The starting design is a 125-residue nanobody whose CDR3 loop lies along a strand of its target, a DUF6578 domain-containing protein from Micropruina sp. Every structure and outcome here is computed, and none comes from an experiment.

Target: MTVEIVVGGWEHECCGPEIRLNDIVRWDVRAGADGVRHATHHQVEDVSGTVRGRVAELALLDQATGGRIPIDRVPSGGALVGNQAADDPMVTRLDTGETVRLSGAAQFLVCVQPG

Starting binder: QVQLVESGGGLVQTGGSLRLSCAASGRTSSLKIMGWFRQAPGKEREFVSSIELSDGITFYANSVKGRFTISRDNAKNTVYLQMNSLKAEDTAVYYCAADKNSVVVIGRGDAYVYWGQGTQVTVSS

Predicted structure:
């Protein structure tokens, strides 16, 4: 069973790393208004738990349709906002093979298999 | 501000064991994670193992799981890598790495700011 984490917003833009399939991750998370887990890097009093495991799936959250687009990687926050970064804001959609340029507005779903 | 010094490398036969140490000095109270990477000639540096310093939770690369054990001695600011059942493919320079921040991606070197000089491990038949 995987654990789903939303990644994005100012915390990812500030300090979020590039994320790839099969990465081993450790994330402090907070519960959002709807109980959805959000990655956090900063605020200890907002932390509701820690997720540890292997990245099994990555998706771009499609705000126009509400759906999930499977992708090959999550760009670092620096890449998304045009700061100096080792990586770039381009991702490949795994359903189509199309390469898409993303911006800081993008939000992602990271599915982690615990353990 | 933080210095990492590895020791314990050397020459060992296939099937043998070796224990590496990494001593941290300087402003060590802020460190959150320590671990080990290795680099064989002509290959990219790869993750071996790491340990969270506050709660002792460990992480291992699949290639070493069951053979290597990472541990810590908080009083000495030192982590250890016990390497058992060594194989020729374990031959590499082993680097200690550490960071002050919560590490999101454990297995990538860009998550770690502090690095040691490396210690050579050579496994021969």
């Amino acid at each position: 069973m995987t654990v789903e984490i939303v990644v994005g917003g100012w915390e990812h833009e500030c300090c979020g790393p590039e994320i790839r399939l099969n990465d081993i991750v450790r994330w402090d998370v907070r519960a959002g208004a709807d109980g959805v887990r959000h990655a956090t890097h900063h605020q200890v009093e907002d932390v509701s738990g820690t997720v540890r495991g292997r990245v099994a799936e990555l998706a771009l959250l499609d705000q126009a349709t509400g759906g999930r687009i499977p992708i090959d990687r999550v760009p670092s926050g620096g890449a998304l906002v045009g700061n100096q970064a080792a990586d770039d804001p381009m991702v490949t959609r795994l359903d189509t093979g199309e390469t898409v340029r993303l911006s800081g507005a993008a939000q992602f779903l990271v599915c982690v298999q615990p353990g | 501000q933080v210095q990492l010094v590895e020791s314990g490398g050397g020459l060992v036969q296939t099937g043998g064991s070796l224990r590496l140490s990494c001593a941290a000095s300087g402003r060590t109270s802020s460190l959150k994670i320590m671990g080990w990477f290795r680099q064989a000639p002509g290959k990219e540096r790869e993750f071996v193992s790491s340990i969270e310093l506050s709660d002792g939770i460990t992480f291992y690369a699949n290639s070493v799981k069951g053979r290597f054990t990472i541990s810590r001695d908080n009083a000495k600011n030192t982590v250890y890598l016990q390497m058992n059942s060594l194989k020729a493919e374990d031959t590499a320079v082993y680097y200690c790495a550490a960071d002050k921040n919560s590490v999101v991606v454990i297995g990538r070197g860009d998550a770690y700011v502090y690095w040691g000089q490396g210690t050579q491990v050579t496994v021969s038949s």

Numbering is sequential along each chain, with no antibody scheme. In CDR3, Val104 and Ile106 pair backbone to backbone with target Arg26 and Ile24, while Arg108 forms salt bridges with target Glu18 and Asp23. In CDR2, Glu52 and Asp55 face a basic patch formed by target Arg26 and Arg52. Each mutant is made from the best binder so far, called the reference, and compared with it.

## Mutant 1

Q: Binder Asp55 forms a salt bridge with target Arg52, while Asn101 in CDR3 has no steady target contact. Is the target predicted to be bound less tightly after Asp55 to Glu and Asn101 to Gly?

A: No, more tightly, and this becomes the reference. Glu55 keeps the bridge and Gly101 gains no contact, so the contacts leave the improvement unexplained.

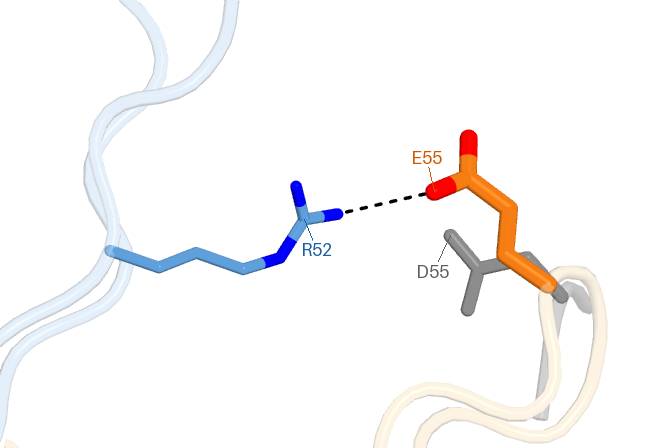
Asp55 to Glu beside target Arg52, with the old side chain gray, the new one orange and the target blue. Each close-up shows one of several predicted models, with close polar atoms joined by dashes; some don't hold up in repeat predictions, and the text doesn't count them.

## Mutant 2

Q: In CDR3, Val103 grazes target Arg26 and Gly107 grazes target Ile24. Up, down or flat: predicted binding after Val103 to Arg and Gly107 to Asn?

A: Up, and both mutations carry forward. Arg103 still only brushes the target, but Asn107 packs against target Asp23 and Ile24, hydrogen bonding to the former and to the latter's backbone. Its amide is the likelier contributor, though it is not tested alone.

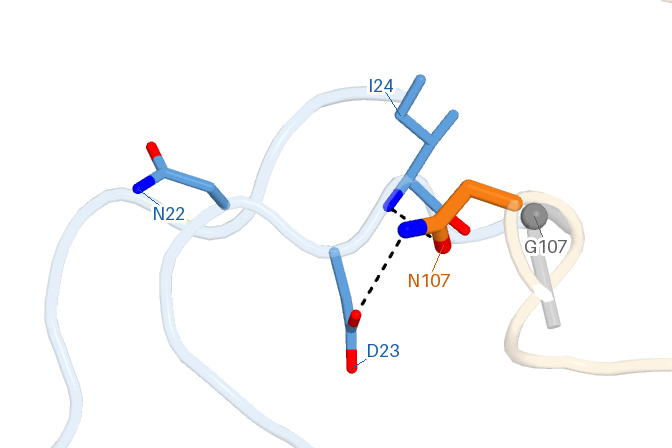
Gly107 to Asn with target Asn22, Asp23 and Ile24.

## Mutant 3

Q: Ile57 in CDR2 rests on target Arg52, and Val105 in CDR3 on target Pro17 and Asp23. Should a mutant with Ile57 to Thr and Val105 to Ile be expected to bind worse?

A: No, about the same, so the reference stays. Both new residues keep those contacts, although binder Glu55 loses its salt bridge. The modest changes in shape may be tolerated, or may offset each other.

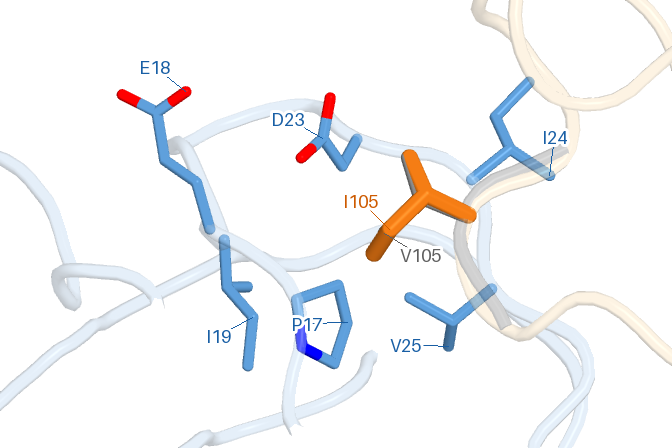
Val105 to Ile near target Pro17 and Asp23.

## Mutant 4

Q: Binder Val104 lies against target Pro17, Val25 and Trp27, while Arg108 bonds to target Asp23 and the Glu18 backbone. How do Val104 to Ile and Arg108 to Leu alter the modelled interaction?

A: It is diminished. Ile104 keeps valine's contacts and adds target His41, but Leu108 finds no lasting partner. Losing arginine's charge and hydrogen bonding probably outweighs the extra packing.

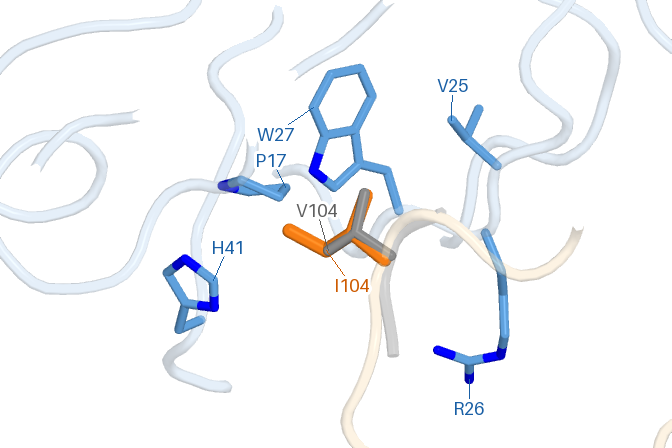
Val104 to Ile among target Pro17, Val25, Trp27 and His41.

## Mutant 5

Q: Binder Arg103 skims target Arg26, Val105 sits against target Pro17 and Asp23, and Arg108 pairs with that aspartate. Is looser binding predicted after Arg103 to Ser, Val105 to Arg and Arg108 to Pro?

A: Yes, far looser. No reliable pose emerges, so new contacts cannot be read. Plausibly, arginine crowds valine's site while proline removes a salt bridge and constrains the loop.

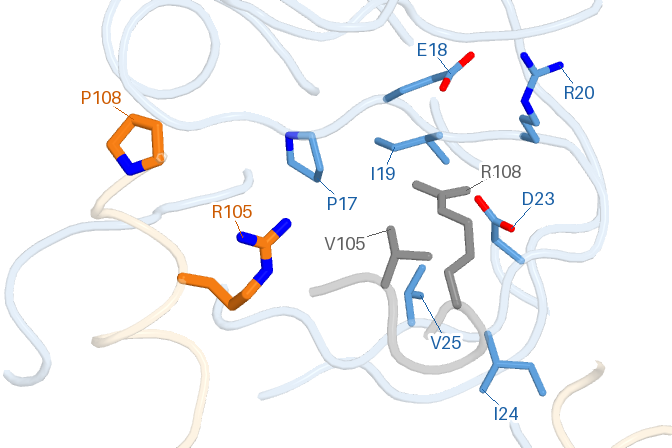
Val105 to Arg and Arg108 to Pro, laid onto the reference pose near target Pro17, Glu18 and Asp23.

## Mutant 6

Q: Phe59 in CDR2 touches target Ile24 and Arg52. In CDR3, Ile106 grips target Ile24, and Arg108 holds target Glu18 and Asp23. Does computed binding go up, go down or stay flat with Phe59 to Tyr, Ile106 to Val and Arg108 to Tyr?

A: Down, steeply, and the pose shifts. Val106 keeps its contacts, but Tyr59 loses target Arg52 and Tyr108 merely leans on target Arg20. The missing salt bridge may let the loop slide.

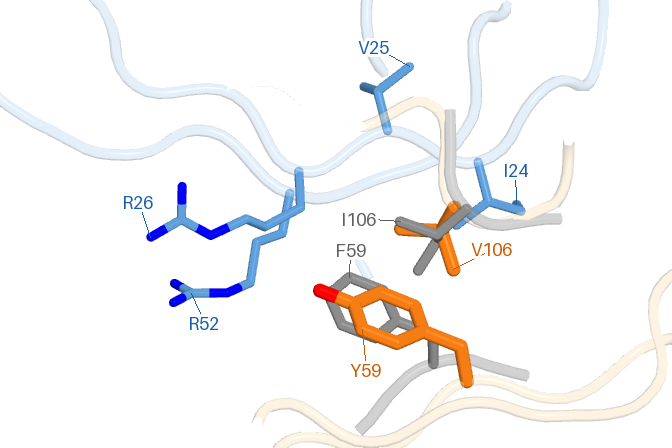
Phe59 to Tyr and Ile106 to Val with target Ile24, Arg26 and Arg52.

## Mutant 7

Q: In CDR3, Ser102 just reaches target Arg26, Ile106 lies on target Ile24, and Arg108 bonds to target Glu18 and Asp23. Should we expect worse binding from Ser102 to Tyr, Ile106 to Met and Arg108 to His?

A: Yes, worse than the reference. Tyr102 and Met106 both gain packing against target Arg26. His108 hydrogen bonds to target Asp23 but loses the salt bridge and the Glu18 bond, suggesting that a shorter, mostly neutral residue replaces arginine poorly.

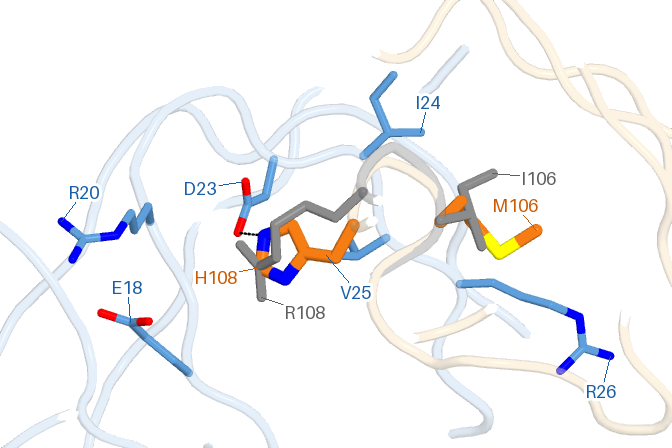
Arg108 to His and Ile106 to Met with target Glu18, Asp23, Ile24 and Arg26.

## Mutant 8

Q: Binder Arg103 scarcely meets target Arg26, Val104 contacts target Pro17, Val25 and Trp27, and Val105 touches target Pro17 and Asp23. How do Arg103 to Lys, Val104 to Gly and Val105 to Ile alter the predicted interaction?

A: It is enhanced, making this the new reference. Gly104 gives up its packing but keeps the backbone bond to target Arg26, and Ile105 keeps valine's partners. Lys103 now lies on target Pro17 and makes a backbone hydrogen bond to Trp27. Binder Ser102 gains one to target His41, and Ile106 adds packing with target Val25 and Arg26. Glycine may let the loop settle closer, though the three mutations cannot be separated.

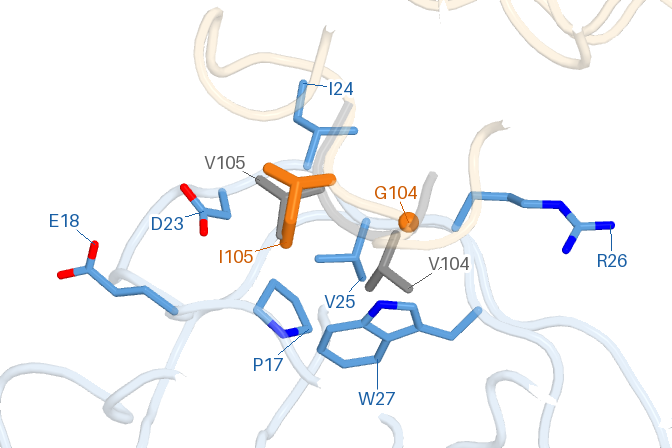
Val105 to Ile and Val104 to Gly with target Pro17, Asp23, Arg26 and Trp27.

## Mutant 9

Q: Binder Glu52 bridges target Arg26 and Arg52, and Gly104 pairs with the target's Arg26 backbone. Is the target predicted to be held less tightly after Glu52 to Ser and Gly104 to Gln?

A: Yes, much less tightly. Ser52 loses both salt bridges. Gln104 hydrogen bonds to target Trp27, but binder Ser102 and Lys103 lose their holds. Lost charge pairing and a crowded loop could both contribute.

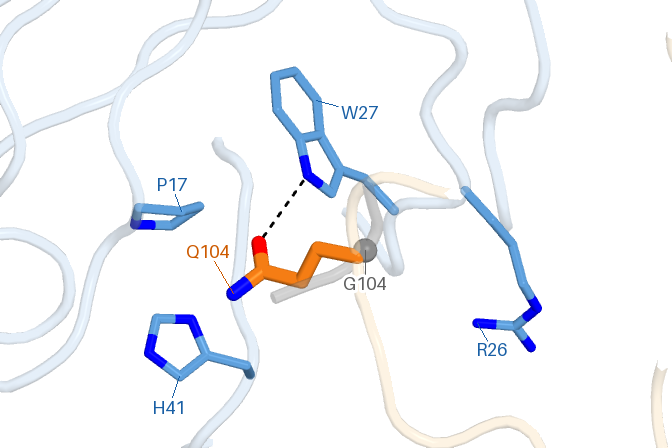
Gly104 to Gln with target Pro17, Arg26, Trp27 and His41.

## Mutant 10

Q: Binder Lys103 and Ile105 both touch target Pro17, while Asn107 bonds to the target backbone at Asn22 and Ile24. Up, down or flat: modelled binding after Lys103 to Leu, Ile105 to Tyr and Asn107 to Val?

A: Far down, with no dependable placement of the binder. Valine cannot make the amide's hydrogen bonds, and tyrosine may be too bulky, but both explanations are conjecture.

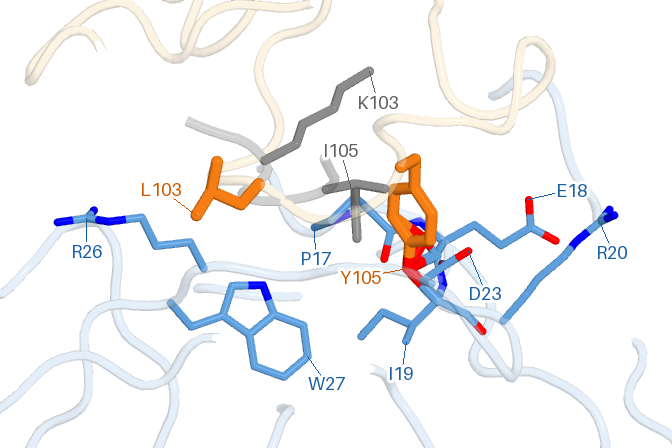
Ile105 to Tyr and Lys103 to Leu, overlaid on the reference pose near target Pro17, Asp23 and Trp27.

## Mutant 11

Q: Binder Ser102 bonds to target His41, Lys103 meets target Pro17 and Trp27, and Arg108 bridges target Glu18 and Asp23. Is a mutant with Ser102 to Pro, Lys103 to Arg and Arg108 to Lys expected to bind worse?

A: Yes, far worse. Pro102 rests on target Arg26 without the His41 bond, Arg103 turns to target Asp28 and His41, and Lys108 loses the salt bridge to target Glu18. Net charge is unchanged, so geometry probably matters.

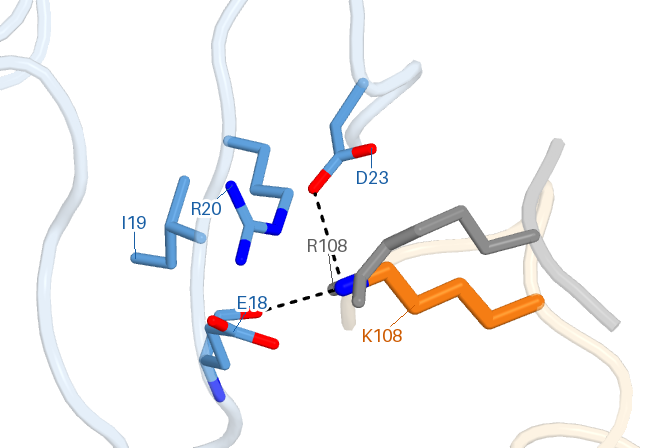
Arg108 to Lys with target Glu18, Arg20 and Asp23.

## Mutant 12

Q: Binder Gly104 bonds to the target backbone at Arg26, as Asn107 does at Asn22 and Ile24. What do Gly104 to Ser and Asn107 to Gly do to the computed interaction?

A: It is greatly diminished. Gly107 only grazes target Ile24. Ser104 hydrogen bonds to target Trp27, but binder Ser102 and Lys103 lose target His41 and Pro17. Besides the cost of removing the amide, even a small side chain at 104 may displace its neighbours.

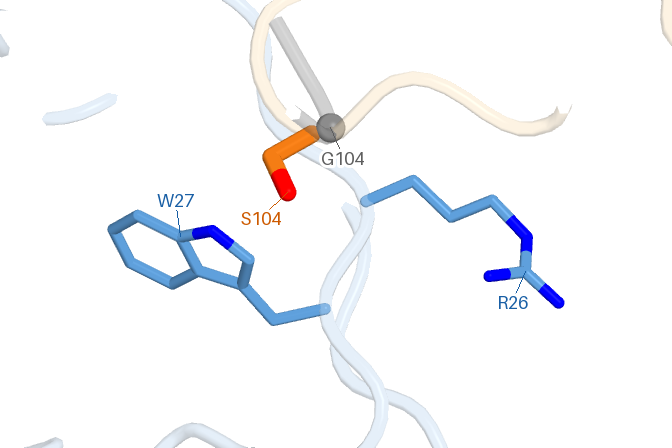
Gly104 to Ser with target Arg26 and Trp27.

## Mutant 13

Q: Binder Ile57 leans on target Arg52, and Gly104 meets only the target's Arg26 backbone. Is weaker binding predicted after Ile57 to Val and Gly104 to Asp?

A: Yes, far weaker. Asp104 reaches target Trp27 and His41, yet binder Ser102 and Lys103 again lose target His41 and Pro17. Since Val57 keeps its contact, the likelier cause is a charged side chain in this close-fitting spot.

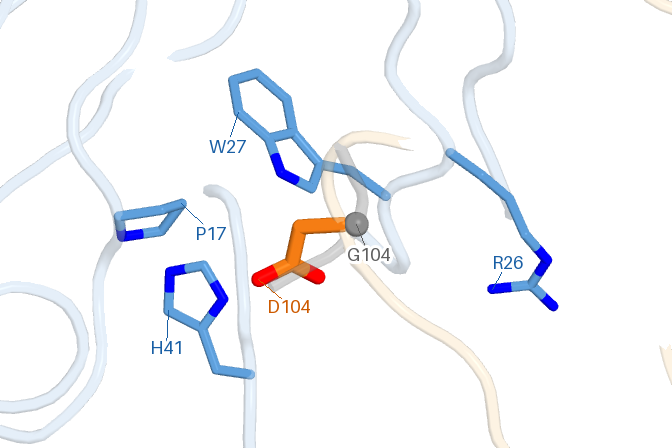
Gly104 to Asp with target Pro17, Arg26, Trp27 and His41.

## Mutant 14

Q: Binder Glu52 pairs with target Arg26 and Arg52, Asn107 bonds to the target strand, and Arg108 pairs with target Glu18 and Asp23. Is predicted binding up, down or flat after Glu52 to Lys, Asn107 to Val and Arg108 to Ala?

A: Sharply down, and the pose is uncertain. Lysine is probably repelled by the target's arginines, while valine and alanine offer no polar side chains.

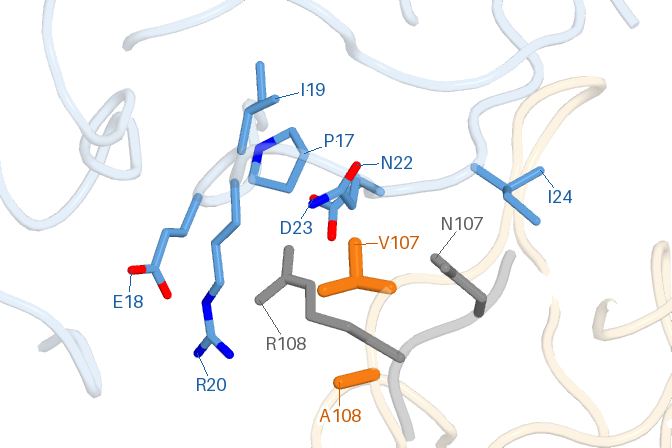
Asn107 to Val and Arg108 to Ala, placed on the reference pose near target Glu18, Asn22, Asp23 and Ile24.

## Mutant 15

Q: Binder Glu52 engages target Arg26 and Arg52, Lys103 meets target Pro17 and Trp27, and Ile105 touches target Pro17 and Asp23. Should we expect worse binding with Glu52 to Asp, Lys103 to Tyr and Ile105 to Val?

A: Yes, much worse. Asp52 keeps both salt bridges, Val105 retains only target Asp23, and Tyr103 packs broadly, including against target Pro17, Trp27 and His41. However, binder Gly104 and Asn107 lose their bonds to target Arg26 and Asn22, so the ring may pull CDR3 out of alignment.

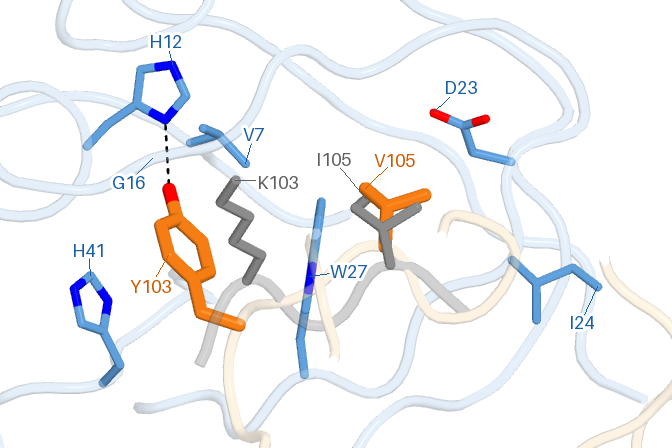
Lys103 to Tyr and Ile105 to Val with target His12, Asp23, Trp27 and His41.

## Mutant 16

Q: Binder Ser102 bonds to target His41, and Ile106 covers target Ile24, Val25 and Arg26. How does the modelled interaction respond to Ser102 to Val and Ile106 to Asp?

A: It is severely diminished, and no trustworthy pose remains. A likely cause is the cost of burying a carboxylate against a largely nonpolar surface.

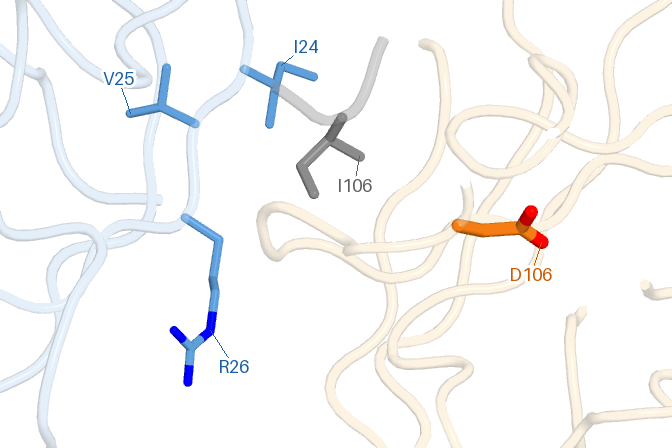
Ile106 to Asp, laid onto the reference pose beside target Ile24, Val25 and Arg26.

## Mutant 17

Q: Binder Glu55 bridges to target Arg52, and Gly104 pairs with the target's Arg26 backbone. Is a looser hold predicted after Glu55 to Asp and Gly104 to Tyr?

A: Yes, much looser. Both new residues make only glancing contact, and binder Ser102 and Lys103 lose their partners. The ring probably pries the paired backbones apart, and the shorter acid may add to the loss.

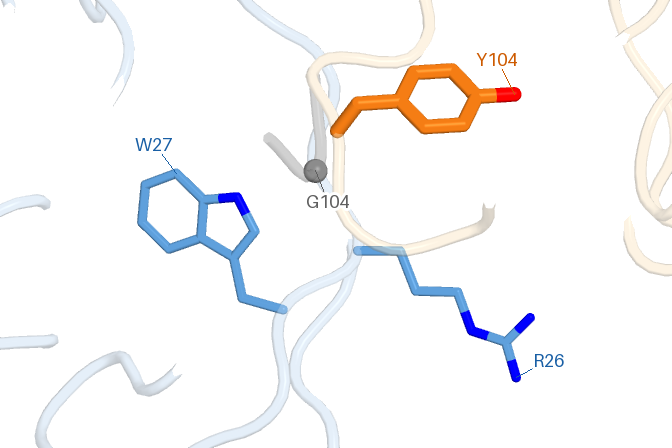
Gly104 to Tyr with target Arg26 and Trp27.

## Mutant 18

Q: Binder Glu52 complements target Arg26 and Arg52, as Arg108 does target Glu18 and Asp23. Up, down or flat: computed binding after Glu52 to Lys and Arg108 to Ile?

A: Far down, and the binder cannot be placed with confidence. Reversing one charge and removing the other presumably breaks the salt bridges at both sites.

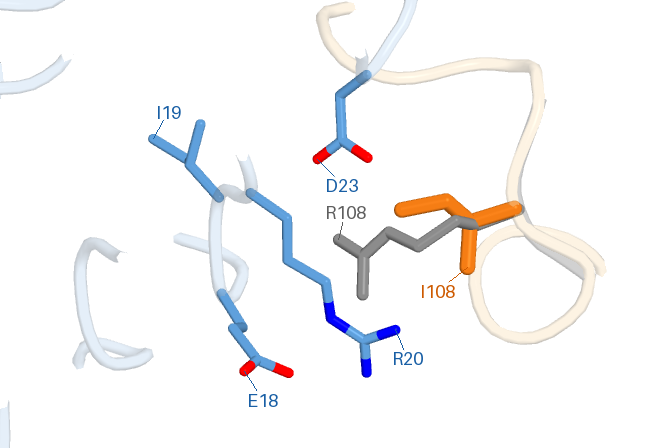
Arg108 to Ile, overlaid on the reference pose near target Glu18, Arg20 and Asp23.

## What the target favors

The best design overall is mutant 8, with a confidently modelled interface and far better predicted binding than the start. It carries Asp55 to Glu, Asn101 to Gly, Val103 to Lys, Val104 to Gly, Val105 to Ile and Gly107 to Asn.

Final binder: QVQLVESGGGLVQTGGSLRLSCAASGRTSSLKIMGWFRQAPGKEREFVSSIELSEGITFYANSVKGRFTISRDNAKNTVYLQMNSLKAEDTAVYYCAADKGSKGIINRGDAYVYWGQGTQVTVSS

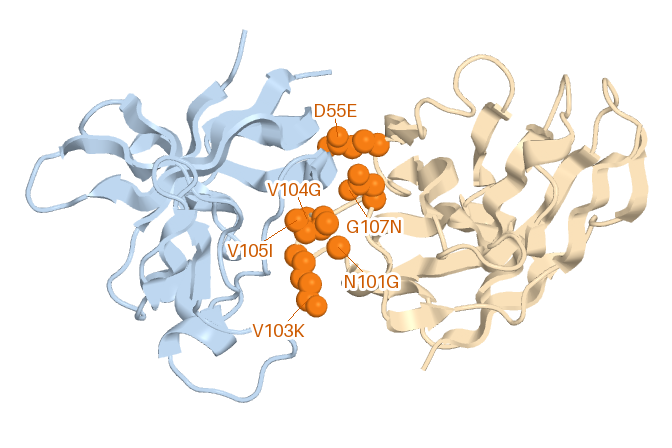
The whole final complex, with the target pale blue, the binder pale orange and side chains that differ from the start as orange spheres.

Because mutations always come in groups, preferences at single positions are inferences. The predictions favor a CDR3 that pairs with the target strand at Ile24 and Arg26. On the binder, that means glycine at 104, leaving room for Ser102 and Lys103 to engage, branched nonpolar residues at 105 and 106, and asparagine at 107 for hydrogen bonding.

Around this core they favor matched charges: binder Glu52 and Glu55 against the target's Arg26 and Arg52 patch, with Ile57 and Phe59 packing alongside, and binder Arg108 against target Glu18 and Asp23. Every mutant that replaces Glu52 or Arg108 is predicted to bind worse. The predictions also argue against restoring a side chain at binder position 104, placing a ring at 103, adding bulk beyond isoleucine at 105 or putting charge at 106. Extra side-chain contacts appear to be a poor trade for the loop's backbone hydrogen bonds.